Mutating a minibinder against antitermination protein Q

The target is antitermination protein Q, or one domain of it: MTDEELDEYLTNWGRWSRECKTPSRSFLARLMADAGSLPQEEKMVQVDIKKALQVTRAWRGMPATTYTDKCIKSLIGIFYAYPVSQENMLLIMRKQFKLRMKYRDFDPFIERGRIILKNRLEKILWEPIK

The starting minibinder is: SSSFFLFFLYSFFAQKLLEMFRGMDTNRSGSVTREDFREVLERLAKEYPGFDPEKVKTVDEAEKIVMKDPELAETFLRVAEEILEKILQ

Computed backbone of the complex, before any changes:
């Protein structure tokens, strides 16, 4: 898949993650308020739920055995679900997930996470659940 | 243990999938049925020995149980993803 196709899947996944049918029960809205940011208007773009589920399956299967693996998996989820600053994303990592990472590792860890998700998502698209 | 660091994300996505089943009584999606929900619970019981599917009648009851246990949330997420992806083909 191309980088443009991957970006479509991952941004769609982020829109699905932020979609709330029951606003008073929204864990995401509460977490974003704690990080000092609020979601932008997102209702103009329809969410493709099937694509979002495929990304979630790819994400769930990401390795989490080493501390670095846990950082990458957690960061890539935050990156697409919470449109906040890098500083606030690292704050969420530290306060909510109890994971500390260096600020300079942000971009490399996102790129590694995107590569892992791309490879896993390609397998899912070629071998769908029977 | 190690799943504690991912607990919020697993619980969050499990909750997202449970919301899809909330429409089963109203036939909101037209594709998700009460039988599909029961199948998820039965498969969850086979893969998570402490889970009793007969004590869970509603999505809200399932949500309360899944949100308390990160290993159960991860197992639910896997099982529900498999069933929902098949339905949405």
């Amino acid at each position: 898949m191309t980088d443009e196709e991957l970006d479509e899947y991952l941004t769609n996944w982020g829109r699905w993650s932020r979609e709330c049918k029951t606003p008073s029960r929204s864990f995401l809205a509460r977490l974003m308020a704690d990080a000092g940011s609020l979601p932008q208007e997102e209702k103009m773009v329809q969410v493709d739920i099937k694509k979002a589920l495929q990304v979630t399956r790819a994400w769930r299967g990401m390795p989490a055995t080493t501390y670095t693996d846990k950082c990458i998996k957690s960061l890539i989820g935050i990156f697409y679900a919470y449109p906040v600053s890098q500083e606030n994303m690292l704050l969420i990592m530290r306060k909510q997930f109890k994971l500390r990472m260096k600020y300079r590792d942000f971009d490399p860890f996102i790129e590694r996470g995107r590569i892992i998700l791309k490879n896993r998502l390609e397998k899912i698209l070629w071998e769908p659940i029977k | 243990s190690s799943s504690f660091f991912l607990f919020f994300l697993y619980s969050f996505f499990a909750q997202k999938l449970l919301e899809m089943f909330r429409g089963m009584d109203t036939n909101r999606s037209g594709s998700v049925t009460r039988e599909d929900f029961r199948e998820v619970l039965e498969r969850l019981a086979k893969e998570y020995p402490g889970f009793d599917p007969e004590k869970v009648k509603t999505v809200d009851e399932a949500e309360k149980i899944v949100m308390k246990d990160p290993e159960l949330a991860e197992t639910f997420l896997r099982v529900a993803e498999e069933i929902l992806e098949k339905i949405l083909q």

All structures and binding outcomes here come from computation, not from experiment.

The starting design serves as the first template, the best design so far, on which mutants are built. With R22M and E85Y, predicted affinity decreases sharply. Binder Arg22 in helix 1 sits near the like-charged target Arg25, while Glu85 in helix 4 forms a salt bridge with target Arg57 and touches Leu53 and Ile129. The mutant cannot be placed reliably on the target. Losing the bridge may outweigh any relief from repulsion.

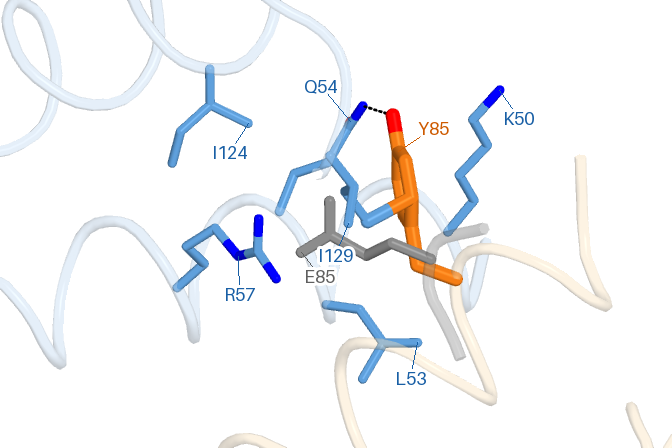
E85Y near target Leu53, Arg57 and Ile129, with the old side chain gray, the new one orange and target residues blue. Only one of the repeated predictions is pictured each time, with dashes for its possible hydrogen bonds; some don't hold up in repeat predictions, and the text doesn't count them.

The mutant carrying E74N and E85R, both in helix 4, is a much poorer predicted binder. Binder Glu74 only grazes target Arg60, but an arginine at 85 would confront target Arg57 with a positive charge. That could explain why no dependable binding mode emerges.

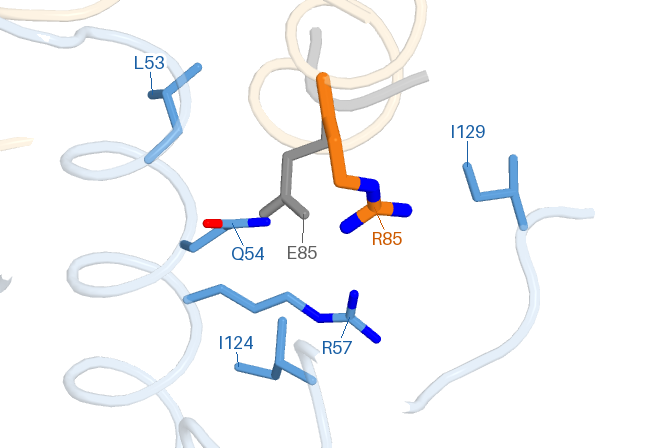
E85R with target Leu53, Gln54, Arg57 and Ile129.

S2D and L6D, early in helix 1, decrease predicted affinity greatly. In the template, Ser2 brushes target Lys70 and Leu6 rests against Lys73. The mutant's position is uncertain. Acids might seem natural partners for lysines, but a lysine also has a long hydrocarbon stem, which leucine probably covers better than aspartate.

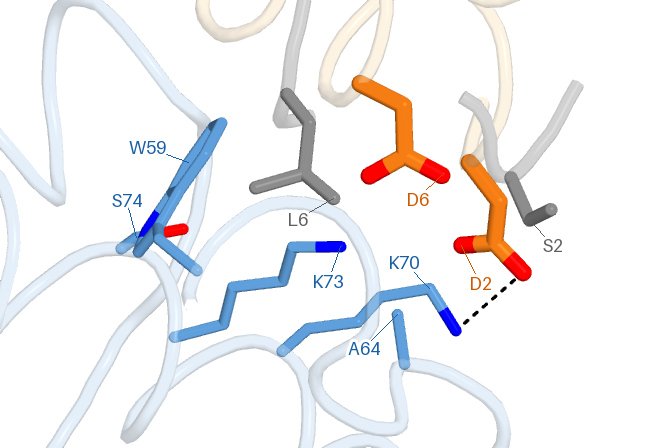
L6D and S2D near target Lys70, Lys73 and Ser74.

Combining L9E, R78K and E85D gives a far poorer predicted binder, with no credible pose. Binder Leu9 lies against target Trp59, Ser74 and Phe97, a largely aromatic site where a charge is probably costly. R78K keeps a positive charge beside target Arg60, and E85D shortens the acid that reaches Arg57.

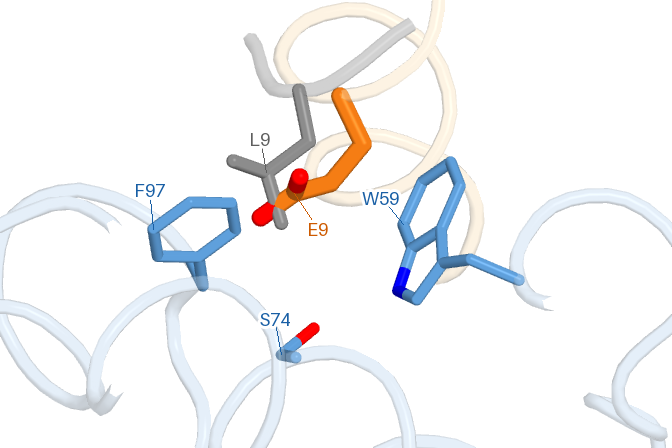
L9E among target Trp59, Ser74 and Phe97.

Predicted affinity decreases steeply with K16F, M20G and Q89A. Binder Lys16 hydrogen bonds to the backbone of target Trp16 and Glu19, Met20 covers target Ile49 and Leu53, and the terminal Gln89 bonds to the backbone of target Ile129. The mutant's placement is unresolved. Phenylalanine cannot replace lysine's hydrogen bonds, and glycine both removes a side chain and tends to weaken helices.

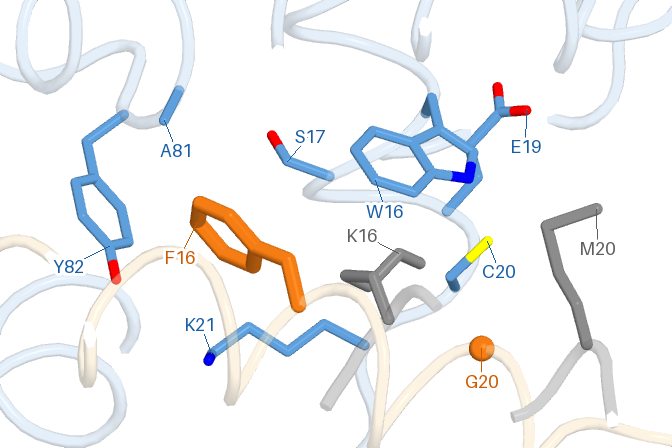
K16F and M20G with target Trp16, Ser17, Glu19 and Lys21.

F5D, M20L and D60R together make a much poorer predicted binder that finds no convincing fit. Binder Phe5 contacts target Lys70, Lys98 and Leu99, and aspartate gives up that nonpolar surface. In helix 3, D60R reverses the charge of a salt bridge partner of target Arg25. Either could mask the effect of the milder M20L.

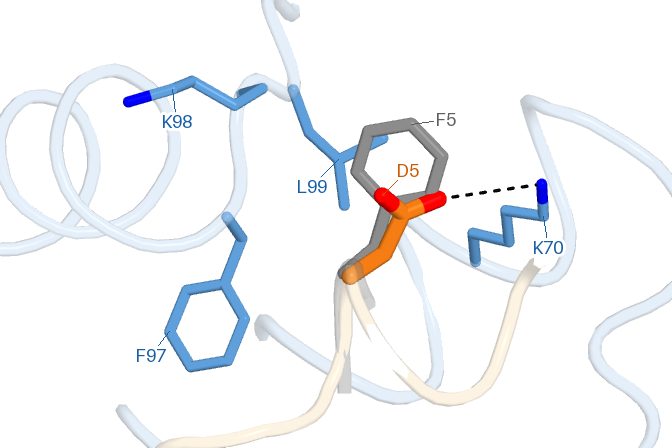
F5D near target Lys70, Phe97, Lys98 and Leu99.

With L9F, Y10W and E82F, predicted affinity decreases by a wide margin. Binder Leu9 and Tyr10 both touch target Trp59, Tyr10 also hydrogen bonds to Lys73, and Glu82 meets Ile129. All the replacements are bulkier, so crowding is plausible, although the modelled complex is too uncertain to show it.

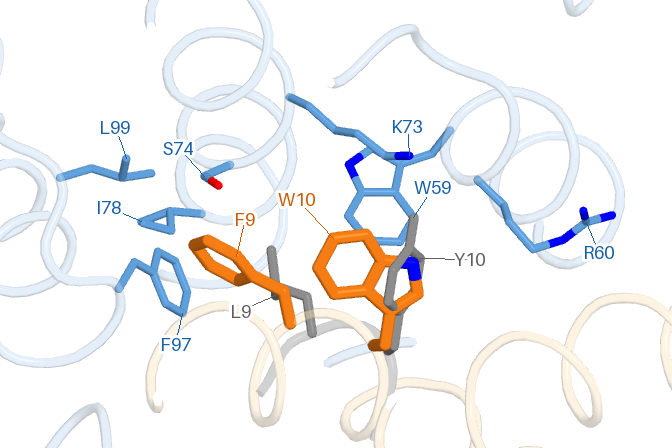
L9F and Y10W, laid onto the template's pose, with target Trp59, Lys73, Ser74 and Phe97.

S2P with E81N yields a far better predicted binder. Binder Glu81 in helix 4 touches target Arg57 and forms a salt bridge with Arg60. The shorter, neutral Asn81 instead hydrogen bonds to the backbone of target Leu53 and nestles against Leu53 and Thr56, while binder Glu85 now lies along Arg57. Pro2 has no lasting target contact, though proline often suits the start of a helix. A closer fit of helix 4 may be responsible, but neither mutation is tested alone. This mutant becomes the template.

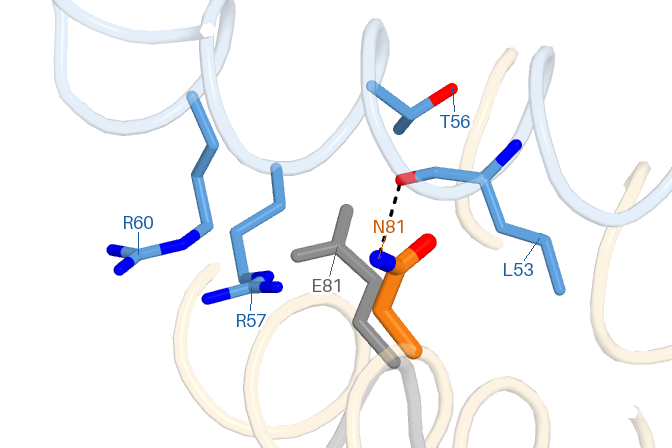
E81N with target Leu53, Thr56, Arg57 and Arg60.

F4L and F8M in helix 1 cause a large decrease in predicted affinity. Leu4 loses the faint contact of Phe4 with target Lys98, and binder Asn81 slips away from target Thr56. Met8 still reaches target Phe27 and Phe97, as Phe8 does. The contacts explain little of so large a drop, though a ring may fit these aromatic partners better than a flexible chain.

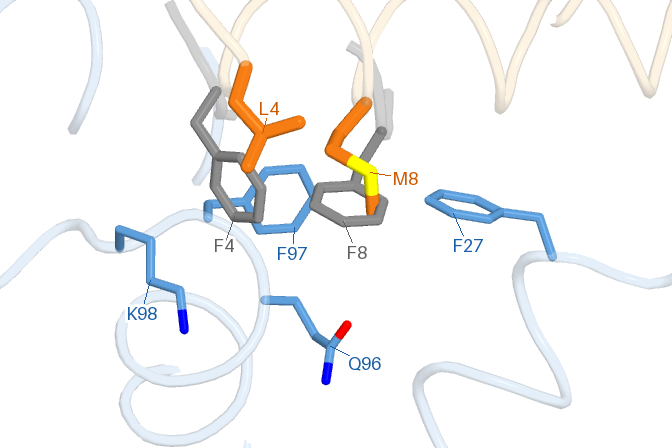
F8M and F4L near target Phe27, Phe97 and Lys98.

The mutant with Y10F and E82M is a poorer predicted binder. Binder Phe10 stays against target Trp59 but lacks the hydroxyl that bonds to Lys73. Met82 gives up only a marginal contact with target Ile129, making the missing hydrogen bond the likelier cause.

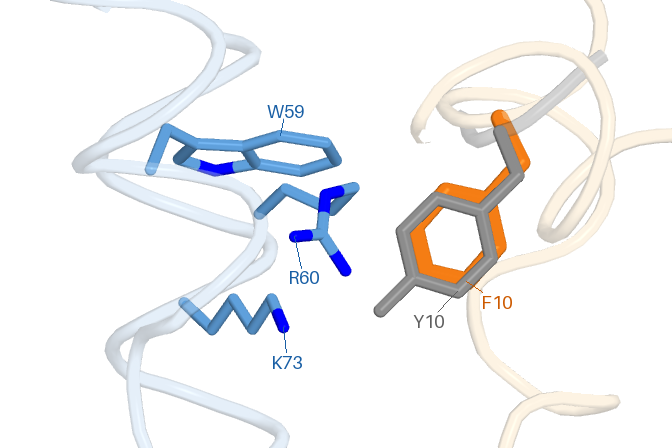
Y10F beside target Trp59, Arg60 and Lys73.

Predicted affinity increases with F5L, F12H and K86R. Binder Leu5 keeps the contacts of Phe5 with target Phe97 and Leu99 but leaves Lys70. His12 retains target Leu28 and loses Ser17, and Arg86 trades contact with target Lys130 for a light touch on Ile129. These changes do not account for the gain, but they suggest that neither 5 nor 12 requires phenylalanine. All three mutations join the template.

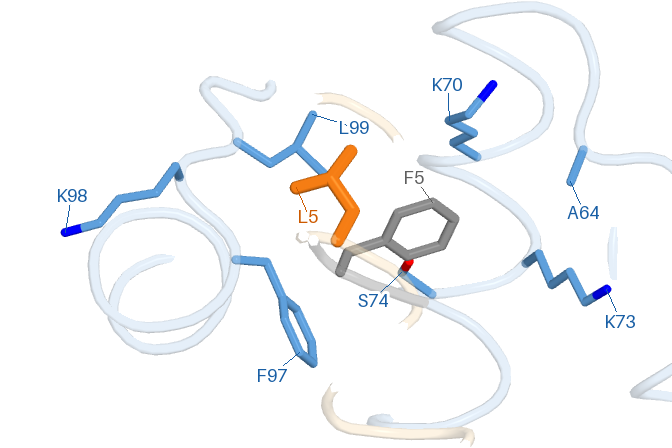
F5L with target Lys70, Phe97 and Leu99.

F13L and L88I make a poorer predicted binder. Binder Phe13 spans target Trp13, Trp16, Thr56 and Trp59, whereas the smaller leucine reaches only Trp16 and Trp59. Ile88 adds target Lys50 and Leu53 to the Ile49 contact of Leu88. Elsewhere, binder Gln15 loses its hydrogen bond and packing with target Arg25, and binder Arg22 moves away from that residue. An underfilled tryptophan pocket may outweigh the additions at 88.

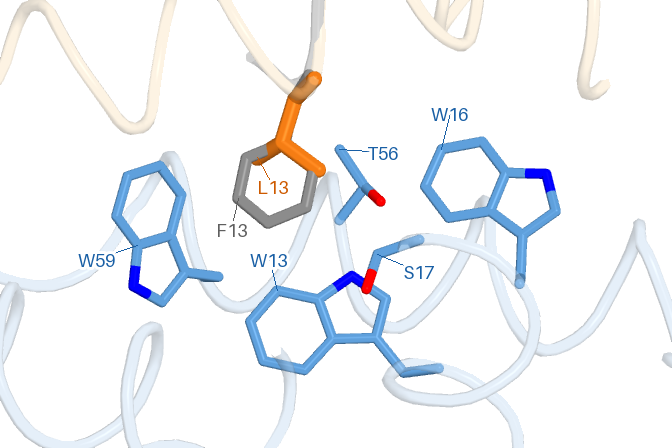
F13L among target Trp13, Trp16, Thr56 and Trp59.

Pairing L9E with Y10L decreases predicted affinity drastically. Binder Glu9 keeps leucine's neighbors, target Trp59, Ser74 and Phe97, and even hydrogen bonds to Ser74, but that probably repays little of the cost of burying a charge. Leu10 loses tyrosine's hold on target Trp59 and Lys73. New contacts from binder Glu74 to target Arg60 and from binder Glu82 to target Ile129 do not compensate.

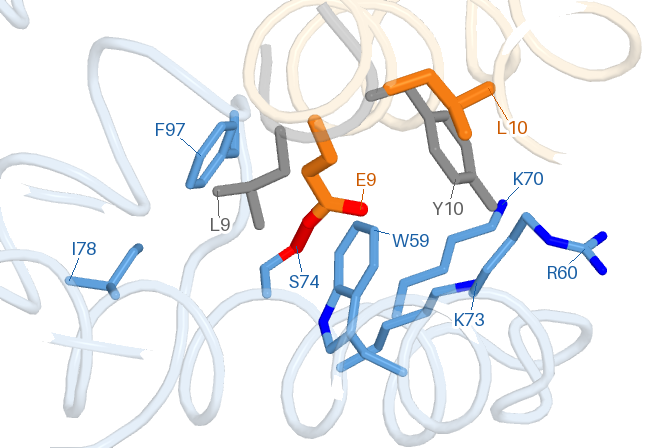
L9E and Y10L with target Trp59, Lys73, Ser74 and Phe97.

K16F with R22L produces a far poorer predicted binder, whose position on the target is unclear. Removing binder Arg22 should ease repulsion from target Arg25, but Phe16 cannot make lysine's bonds to the backbone of target Trp16 and Glu19. Both mutants containing K16F fare badly, which points to those bonds without isolating them.

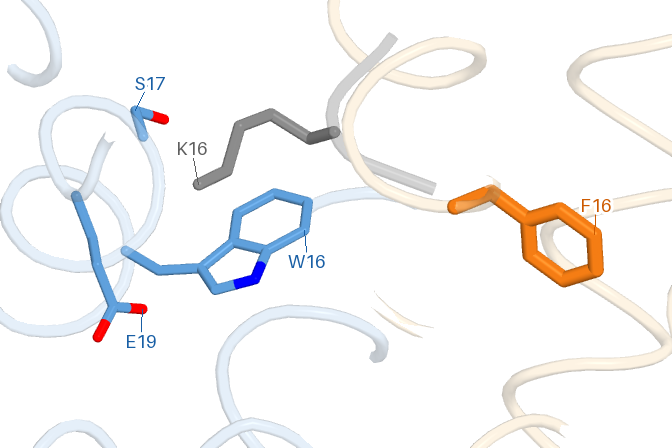
K16F, laid onto the template's pose, near target Trp16, Ser17 and Glu19.

With L6I, F13L and E85Q, the decrease in predicted affinity is large. Binder Leu6 contacts target Lys73 and Ser74, while Ile6 merely skims Ser74. Leu13 again misses target Trp13. Gln85 bonds to the backbone of target Leu53 but loses Ile129 and the Arg57 salt bridge. Binder Gln15 and Asn81 also lose packing, although Glu82 picks up target Ile129. These conservative-looking changes probably add up to a looser fit.

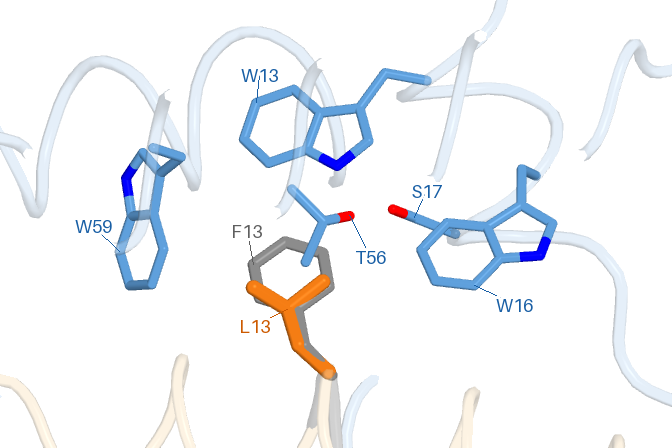
F13L with target Trp13, Trp16, Ser17, Thr56 and Trp59.

F4S alone gives a better predicted binder. Binder Phe4 leans on target Lys98, whereas Ser4 only brushes Phe97. The gains are next door: binder Ser1 makes a backbone hydrogen bond with target Lys98, Pro2 meets Cys71, and Ser3 bonds to Lys70. A small polar residue seems to let the start of the helix settle against the target, which the earlier leucine may not allow. F4S enters the template.

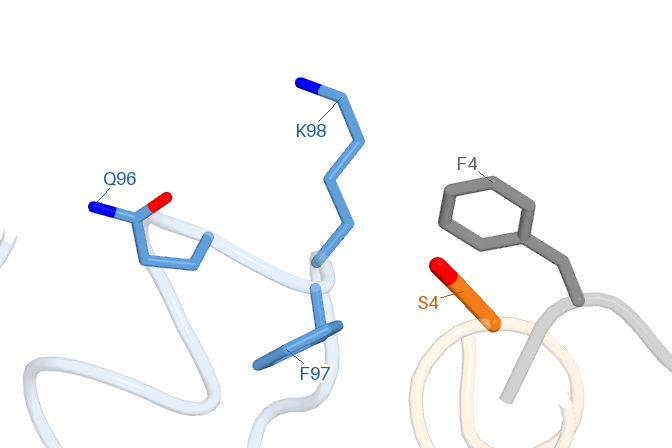
F4S near target Gln96, Phe97 and Lys98.

The single mutation L77D in helix 4 decreases predicted affinity markedly. Binder Leu77 lies across target Thr56 and Arg60, but aspartate hardly reaches Arg60. Binder Glu74 loses its salt bridge with that arginine, and His12 loses the hydrogen bond it makes to target Ser17 in this template, while Glu85 gains contact with target Ile129. Despite the nearby positive charge, this site appears to need nonpolar bulk.

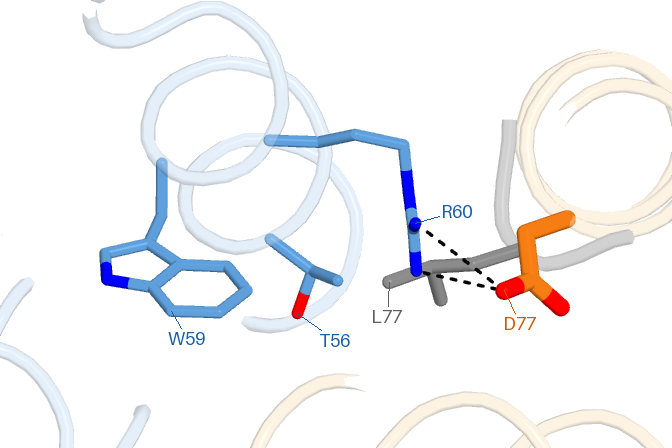
L77D beside target Thr56, Trp59 and Arg60.

The best design carries S2P, F4S, F5L, F12H, E81N and K86R. It is a far better predicted binder than the start, with a confidently modelled interface, and its sequence is: SPSSLLFFLYSHFAQKLLEMFRGMDTNRSGSVTREDFREVLERLAKEYPGFDPEKVKTVDEAEKIVMKDPELAETFLRVANEILERILQ

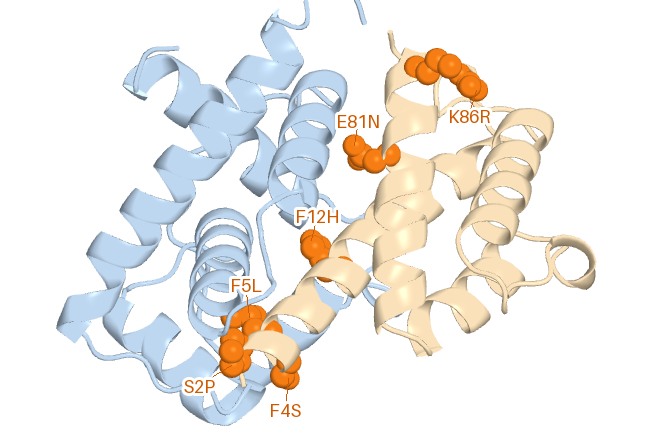
The final complex, with the target pale blue, the binder pale orange and side chains that differ from the start as orange spheres.

The predictions favor a closely fitted nonpolar face on binder helix 1. Phe8 meets target Phe27 and Phe97, Leu9 meets Trp59, and Phe13 fills the pocket formed by Trp13, Trp16 and Trp59, with Leu5, Leu6 and Met20 extending the surface. Polar groups border this face: the binder's Tyr10 hydroxyl bonds to target Lys73, His12 to Ser17, and Lys16 to the backbone of Trp16 and Glu19. At position 4, a small serine is preferred to phenylalanine.

On binder helix 4, the predictions favor leucine at 77 against target Thr56 and Arg60, asparagine at 81 by the Leu53 backbone, and glutamate at 85 opposite Arg57. Binder Glu74 pairs with target Arg60, and Asp60 and Glu63 in helix 3 pair with target Arg25.

The predictions disfavor acids at binder positions 5, 6, 9 and 77, even where a target lysine or arginine is close. They also argue against giving up the rings at 8, 10 and 13, enlarging 9 and 10, or replacing Lys16 or Glu85. Only the preferences at 4 and 77 rest on single mutations; the others are inferred from combined changes and modelled contacts.